Antibody variants against a Caldisphaera transposase

The target is a transposase from Caldisphaera, possibly a single domain of it: MEKVSEILNSNLEWSDVERFLYYRPYHYHVLIKKTNIGHPKESGYKRSYGEYNGEKYDWRKTLIDGSCAHVREYDTYYIVHRDRVNPDDNLIKHIALDSLKSLPKILPFIIPILLLRYNYKLVKKKRLRRSIK

The starting Fv, with heavy chain (HC) and light chain (LC) each numbered sequentially, is: VH: DVQLQESGPSLVKPSQTLSLTCSVTGDSVTNLYLSWIRKFPGNRLEYMGFVLHDGTTYYNPSLKSRISITRDTSKNQYYLDLNSVTTEDTATYYCANRSRGYWGQGTLVTVSA VL: DIVLTQSPATLSVTPGNSVSLSCRASQSVEYFLHWYQQKSHESPRLLIKYASQLESGIPSRFSGSGSGTDFTLSINSVETEDFGMYFCQQSDDNLRTFGGGTKLEIK

Predicted starting complex, target first:
Amino acid sequence: MEKVSEILNSNLEWSDVERFLYYRPYHYHVLIKKTNIGHPKESGYKRSYGEYNGEKYDWRKTLIDGSCAHVREYDTYYIVHRDRVNPDDNLIKHIALDSLKSLPKILPFIIPILLLRYNYKLVKKKRLRRSIK
Amino acid sequence: DVQLQESGPSLVKPSQTLSLTCSVTGDSVTNLYLSWIRKFPGNRLEYMGFVLHDGTTYYNPSLKSRISITRDTSKNQYYLDLNSVTTEDTATYYCANRSRGYWGQGTLVTVSA
Amino acid sequence: DIVLTQSPATLSVTPGNSVSLSCRASQSVEYFLHWYQQKSHESPRLLIKYASQLESGIPSRFSGSGSGTDFTLSINSVETEDFGMYFCQQSDDNLRTFGGGTKLEIK
Repeated sequence: MEKVSEILNSNLEWSDVERFLYYRPYHYHVLIKKTNIGHPKESGYKRSYGEYNGEKYDWRKTLIDGSCAHVREYDTYYIVHRDRVNPDDNLIKHIALDSLKSLPKILPFIIPILLLRYNYKLVKKKRLRRSIK
Repeated sequence: DVQLQESGPSLVKPSQTLSLTCSVTGDSVTNLYLSWIRKFPGNRLEYMGFVLHDGTTYYNPSLKSRISITRDTSKNQYYLDLNSVTTEDTATYYCANRSRGYWGQGTLVTVSA
Repeated sequence: DIVLTQSPATLSVTPGNSVSLSCRASQSVEYFLHWYQQKSHESPRLLIKYASQLESGIPSRFSGSGSGTDFTLSINSVETEDFGMYFCQQSDDNLRTFGGGTKLEIK
């Protein structure tokens, strides 16, 4: 379980958060109440698909050093971390550098879909062979 | 405790460049985003553009060939340049940062022959 | 451009009464709608951000509601210091736009 640290400062700029995350390991997670910071869209973040939350928006921004600040938006707070690569820029490189450490967490969601598609193709071939014979 | 203060000429002749400075205290221009907004006679507000903390700019398309928003990190200042002004550019000009709720006091610039 | 239409243009109220100011957008701005107050000879002051979030230091008699295209600023029990101009502003688009304003004046 990843731990989430809360930033309690008021009147934050997204540059403050980005600088804080720069001095932390990649994927270090912070929580920030919406009352303490403006919306990431207004600081150059773009709407993106979330890894986990279907109805909540995710926001991503490629930083000057090529890393990515990833903001997950909830009702009253944001959870933010830094990835090595923005998946909106290079999905394959993001998976290789950022998602391999998270593979056990995401595999339960994607493996069943891939297995269903593969098993459908395999079952279809086996049924065709049996009916011919 | 961020403070913003506009400065520059109050009178500019048509066809010249309007140049304004927004001086910042209490934080660095590398940490803030900054907007330029003007208020015409008759209370109409127009958003001119912004510069983000990383230097990314956006300009109002109606101004895009005439406007430049820049900053100097060593002086901790933002600049607005508006080229080829006409009397229609007469307005009160503000620099503002909404994230921290600050507007400068505004400076009236009159464009007149 | 996203057009913000504020109504009424002028609102006369006796102190102590409550009022509501309307802002309508020509297309959805989701919750990226903000309210400013501007008194004579002063800079605009942010009251409400993101449709409903009260800015720090703003009295709780101010509140905002709405999303999408229809937004309301409410002032419960208007005080004499509240008279002046009120503007809505959207930030959904990089080209941010303002409404034409509502003048709140003493009846």

All structures and binding outcomes here are computed predictions, not laboratory measurements.

1. Carrying LC Y50R, the binder is predicted to interact far more weakly than the starting design, which remains the template. In CDR-L2, Y50 lies against target G38, H39 and E42, hydrogen-bonding to the H39 backbone and to E42. The mutant cannot be placed reliably on the target. Arginine could in principle pair with E42, but charge seems a poor replacement for a flat ring with a well-placed hydroxyl.

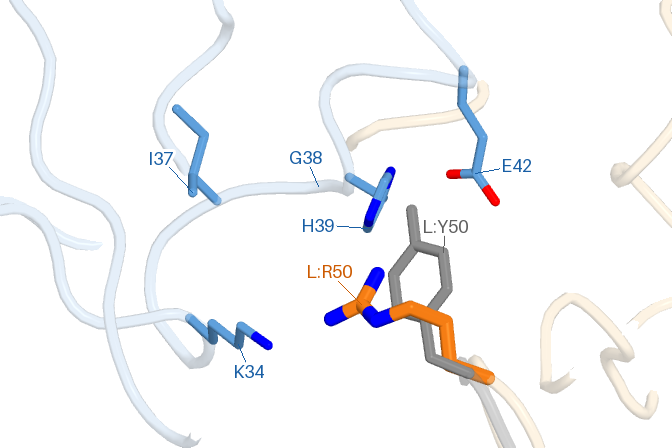
LC Y50R beside target K34, I37, G38, H39 and E42, with the old side chain gray, the new one orange and target residues blue. Here and below, any dashes link polar atoms that lie close in one sampled model; only those that persist from model to model count as bonds in the text.

2. HC N31Y/LC Y50N computes as strongly negative for binding, and the template stays. HC N31, in CDR-H1, hydrogen-bonds to target R19 and, through its backbone, to S15. The mutant again has no dependable pose. Loss of the LC Y50 ring could suffice to explain this, so the effect of tyrosine at HC 31 is unknown.

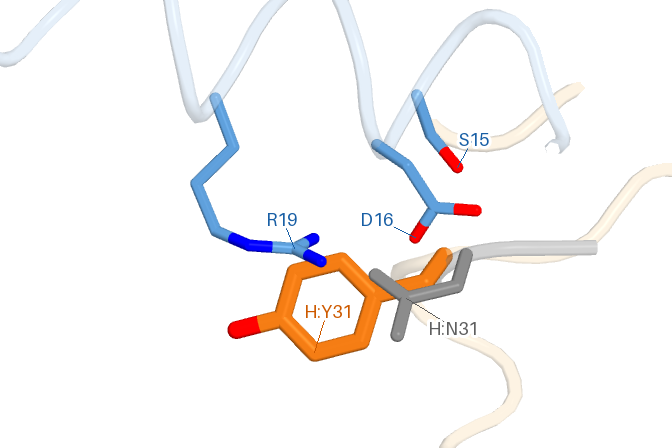
HC N31Y, superposed on the template's pose, near target S15, D16 and R19.

3. With LC Y31D, the template is expected to be matched as a binder, and it is retained. This CDR-L1 tyrosine rests against target H39 and hydrogen-bonds to H39 and E73, whereas aspartate makes no lasting contact. Those interactions apparently contribute little, although they look much like those of LC Y50.

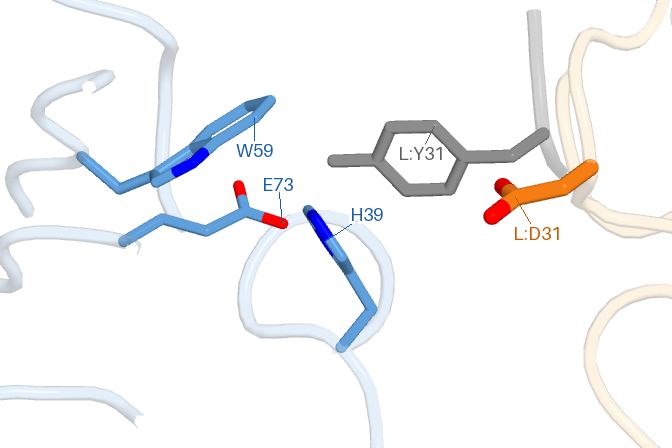
LC Y31D with target H39, W59 and E73.

4. For the HC Y33N mutant, predicted affinity rises, and it becomes the template. The CDR-H1 tyrosine only grazes target E13 and E42, while asparagine hydrogen-bonds to S43. In CDR-H3, HC S99 also bonds to S43, and HC R100 reaches I37 and the N36 backbone. A compact amide probably suits this polar patch better than a bulky, poorly engaged ring.

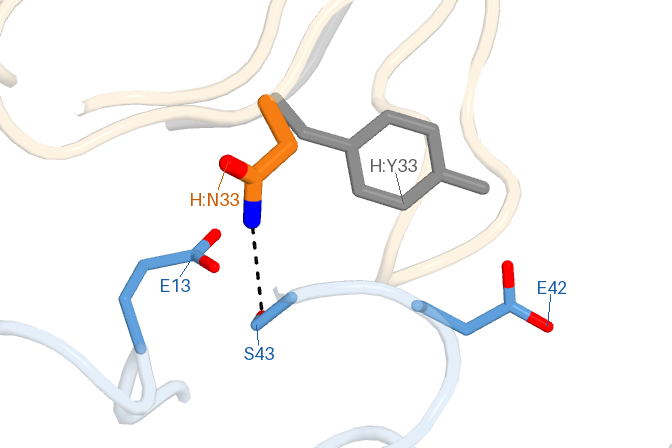
HC Y33N, with the earlier binder superposed on the mutant's pose, near target E13, E42 and S43.

5. Carrying HC N31S/N33G, the binder forms a weaker modelled interaction than the template, which is kept. Serine gives up the hydrogen bonds of N31 to target S15 and D16, and glycine cannot supply the bond to S43. HC S99 also lets go of S43, and HC R100 moves to N11 and E13. Shortening these polar side chains probably leaves them out of reach, though their separate costs are unresolved.

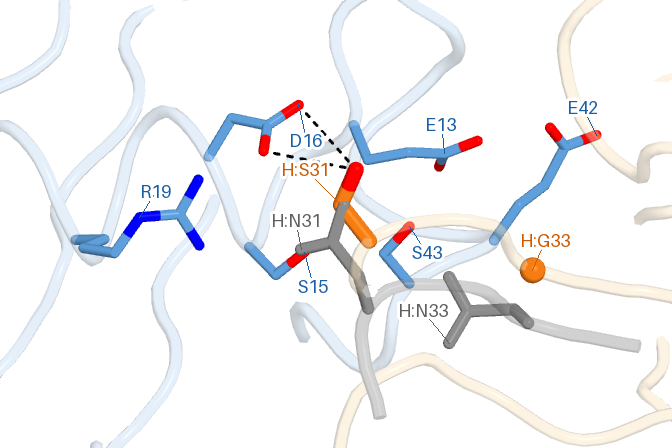
HC N31S/N33G with target E13, S15, D16, R19, E42 and S43.

6. HC S99R computes as flat for binding and is not carried forward. The CDR-H3 serine's bond to target S43 gives way to an arginine that lies along N11 and E13, bonding to the N11 backbone and forming a salt bridge with E13. Meanwhile HC N97 loses E13, and HC R100 loses N36 and I37. The gains and losses plausibly cancel.

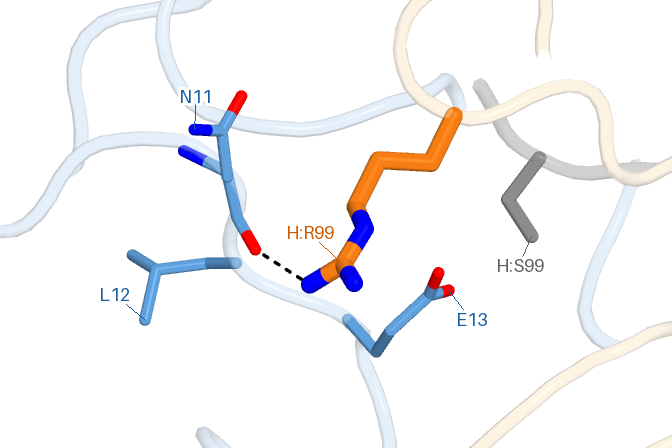
HC S99R, with the earlier binder superposed on the mutant's pose, near target N11, L12 and E13.

7. With LC Q27M, predicted binding matches that of the template, which stays. Neither side chain at this CDR-L1 position engages the target consistently. The contacts of HC S99 with S43 and of HC R100 with N36 and I37 disappear without evident cost, suggesting that they are incidental.

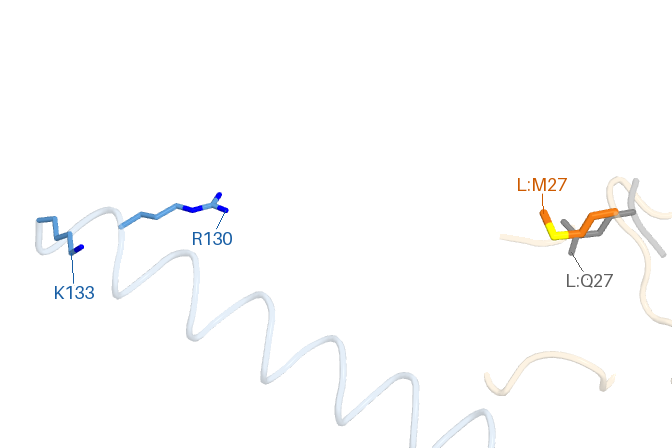
LC Q27M with target R130 and K133.

8. For the LC F32L mutant, predicted affinity rises, making it the template. In CDR-L1, phenylalanine contacts target H39, K41 and W59; leucine keeps only H39, and the pose shifts. CDR-H2 now engages, with HC L52 against S43, H53 hydrogen-bonded to E18 and D54 salt-bridged to K61, while HC R98 and S99 give up contacts with E42 and S43. The smaller hydrophobic residue may let the whole Fv seat more favorably.

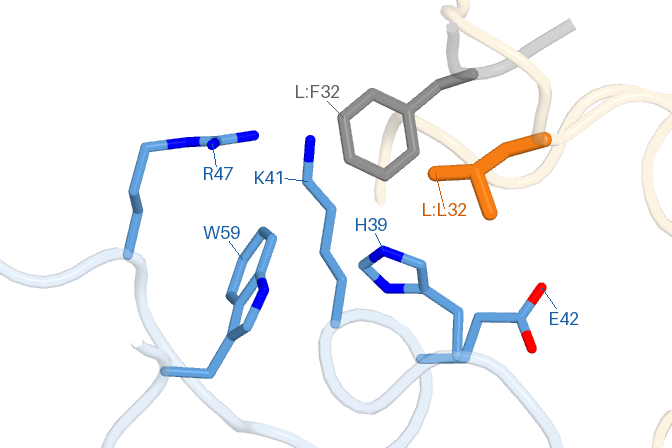
LC F32L with target H39, K41, E42, R47 and W59.

9. Carrying LC L32S, the binder is predicted to interact much more weakly, so leucine stays. Serine hydrogen-bonds to target K41 but abandons H39. The pose shifts again, undoing the CDR-H2 gains and restoring the HC R98 and S99 contacts. The position seems to need moderate nonpolar bulk, which a hydrogen bond does not replace.

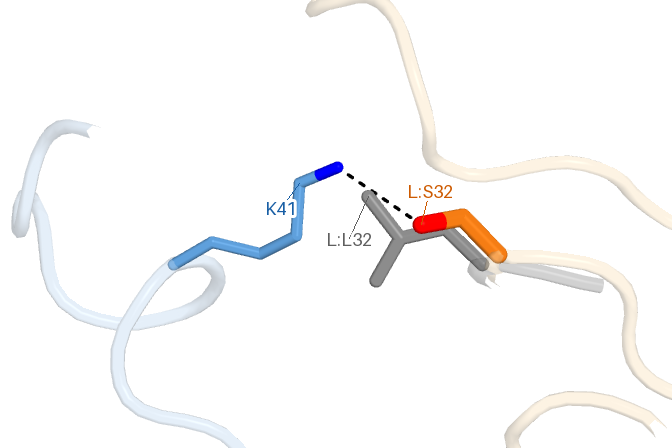
LC L32S, with the earlier binder superposed on the mutant's pose, near target K41.

10. HC N31R/LC L32F computes as negative for binding and is set aside. HC N31 bonds to target S15, D16 and R19. Arginine keeps the backbone bond to S15, stretches along E13 and D16, bonds to the N11 backbone and forms a salt bridge with D16. Phenylalanine regains K41 and W59, but LC Y50 loses G38 and the H39 backbone. Since leucine already outperforms phenylalanine in the predictions, the reversion is the likelier cause.

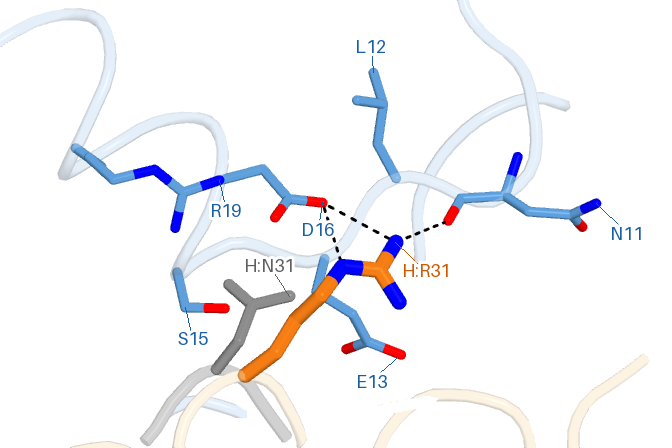
HC N31R with target N11, L12, E13, S15, D16 and R19.

11. With HC L32S, the template is expected to be matched, and it stands. This CDR-H1 leucine leans on target E13, which serine only brushes, and LC R96 loses its bond to the E42 backbone. Nonpolar bulk appears to matter little beside this exposed glutamate.

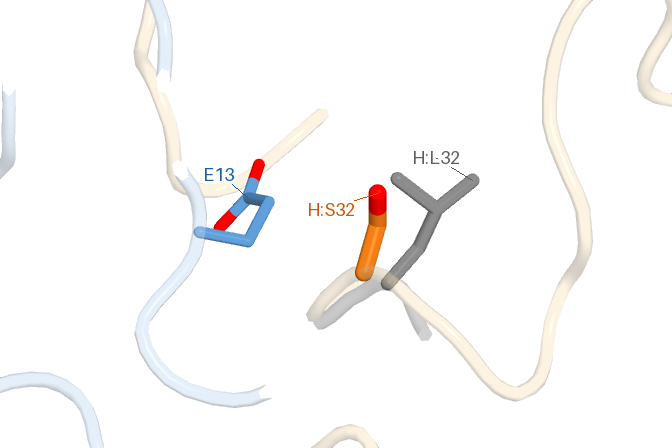
HC L32S with target E13.

12. For the HC L52D/R98L mutant, predicted affinity falls, and the template is unchanged. L52 in CDR-H2 sits against target S43, and R98 in CDR-H3 forms a salt bridge with E42; neither replacement holds a contact. Removing a positive charge and adding a negative one near E42 is plausibly unfavorable, but neither substitution is tested alone.

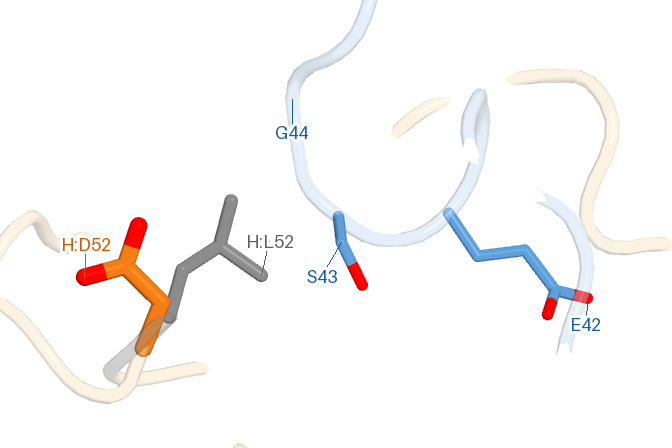
HC L52D with target E42, S43 and G44.

13. Carrying HC R100W/LC S91G, the binder forms a far weaker modelled interaction, and the template is kept. Tryptophan trades arginine's salt bridge with target E13 and bond to the N11 backbone for packing against N11, N36 and I37 and a bond to the L12 backbone. In CDR-L3, glycine loses serine's hydrogen bond and packing with E42. LC Y50 also slips off G38 and E42. Disruption around E42 may be responsible despite a new salt bridge from LC R96, but the tryptophan could share the blame.

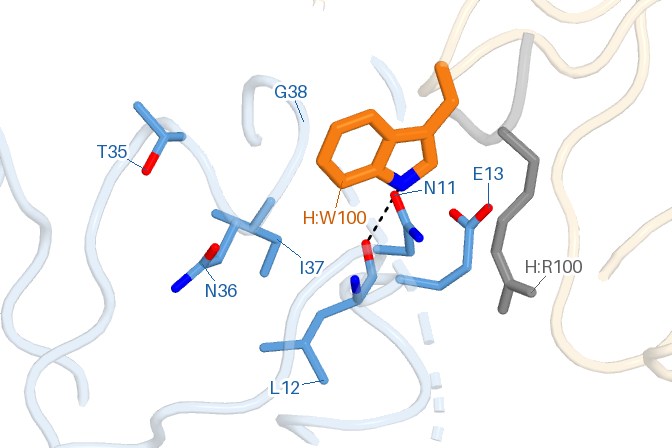
HC R100W with target N11, L12, E13, T35, N36, I37 and G38.

14. HC N31R/R100Y computes as positive for binding and becomes the template. Y100 makes no persistent contact, forfeiting the salt bridge with target E13 and the bond to the N11 backbone. R31 takes over that backbone bond, lies along E13 and D16, and forms a salt bridge with D16 while still bonding to S15. One arginine may serve this acidic stretch better from CDR-H1 than from CDR-H3, although the gain belongs to the pair.

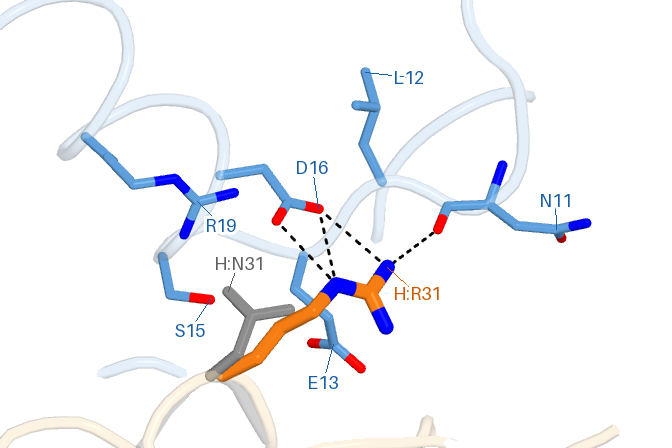
HC N31R in the N31R/R100Y mutant, with target N11, L12, E13, S15, D16 and R19.

15. With HC L32S/LC L32F, the template is predicted to remain the better binder, and it is retained. Serine swaps packing against target E13 for a hydrogen bond, while HC D27 comes unfavorably close to that like charge. Phenylalanine adds W59 to leucine's contacts with H39 and K41, but LC Y50 loses packing with G38 and E42, and LC S91 with E42. As HC L32S alone is neutral in mutant 11, the ring is again the probable liability.

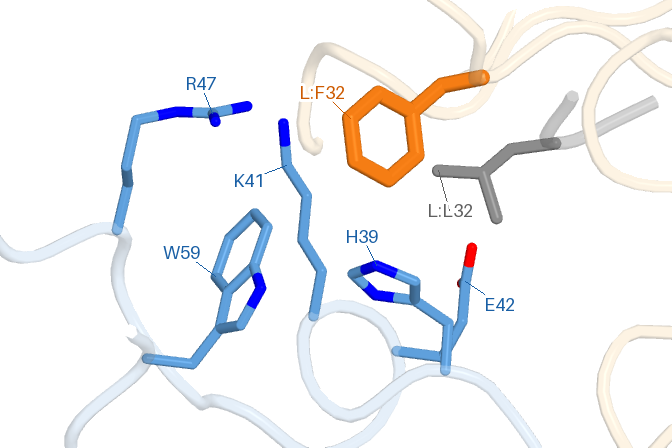
LC L32F with target H39, K41, E42, R47 and W59.

The best design overall is mutant 14, which carries HC N31R/Y33N/R100Y and LC F32L. Its interface is modelled with confidence, and it is predicted to bind far better than the starting Fv.

Its sequence is: VH: DVQLQESGPSLVKPSQTLSLTCSVTGDSVTRLNLSWIRKFPGNRLEYMGFVLHDGTTYYNPSLKSRISITRDTSKNQYYLDLNSVTTEDTATYYCANRSYGYWGQGTLVTVSA VL: DIVLTQSPATLSVTPGNSVSLSCRASQSVEYLLHWYQQKSHESPRLLIKYASQLESGIPSRFSGSGSGTDFTLSINSVETEDFGMYFCQQSDDNLRTFGGGTKLEIK

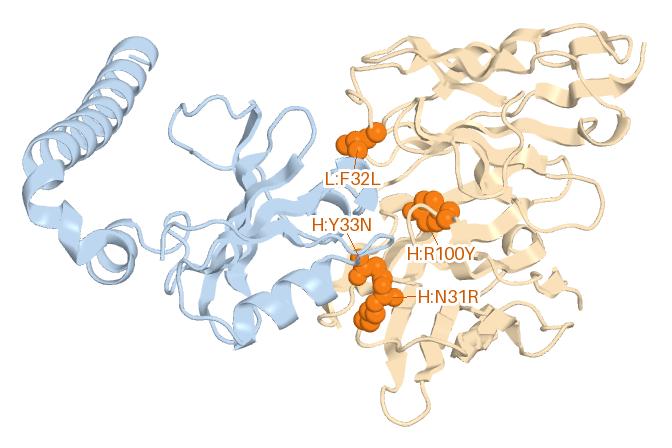
The final complex, with the target pale blue, the binder pale orange and side chains that differ from the start as orange spheres.

The predictions favor a binder that holds the target's G38 to S43 segment closely. The clearest requirements are tyrosine at LC 50, against G38, H39 and E42, and a medium-sized hydrophobic residue such as leucine at LC 32, beside H39 and K41. A small amide at HC 33 suits S43. Arginine at HC 31, together with tyrosine at HC 100, suits the N11 to D16 stretch. Less directly supported are LC S91 at E42, LC D92 at K41, and HC L52, H53 and D54 at S43, E18 and K61. LC 27, LC 31, HC 32 and HC 99 tolerate the substitutions tried.

The predictions disfavor removing the LC 50 ring and placing either phenylalanine or serine at LC 32. They also disfavor the paired changes that shorten HC 31 and 33, make the surface near E42 more acidic, or combine glycine at LC 91 with tryptophan at HC 100. A side chain that touches more of this target is not necessarily favored, particularly if it unseats the contacts around H39 and E42.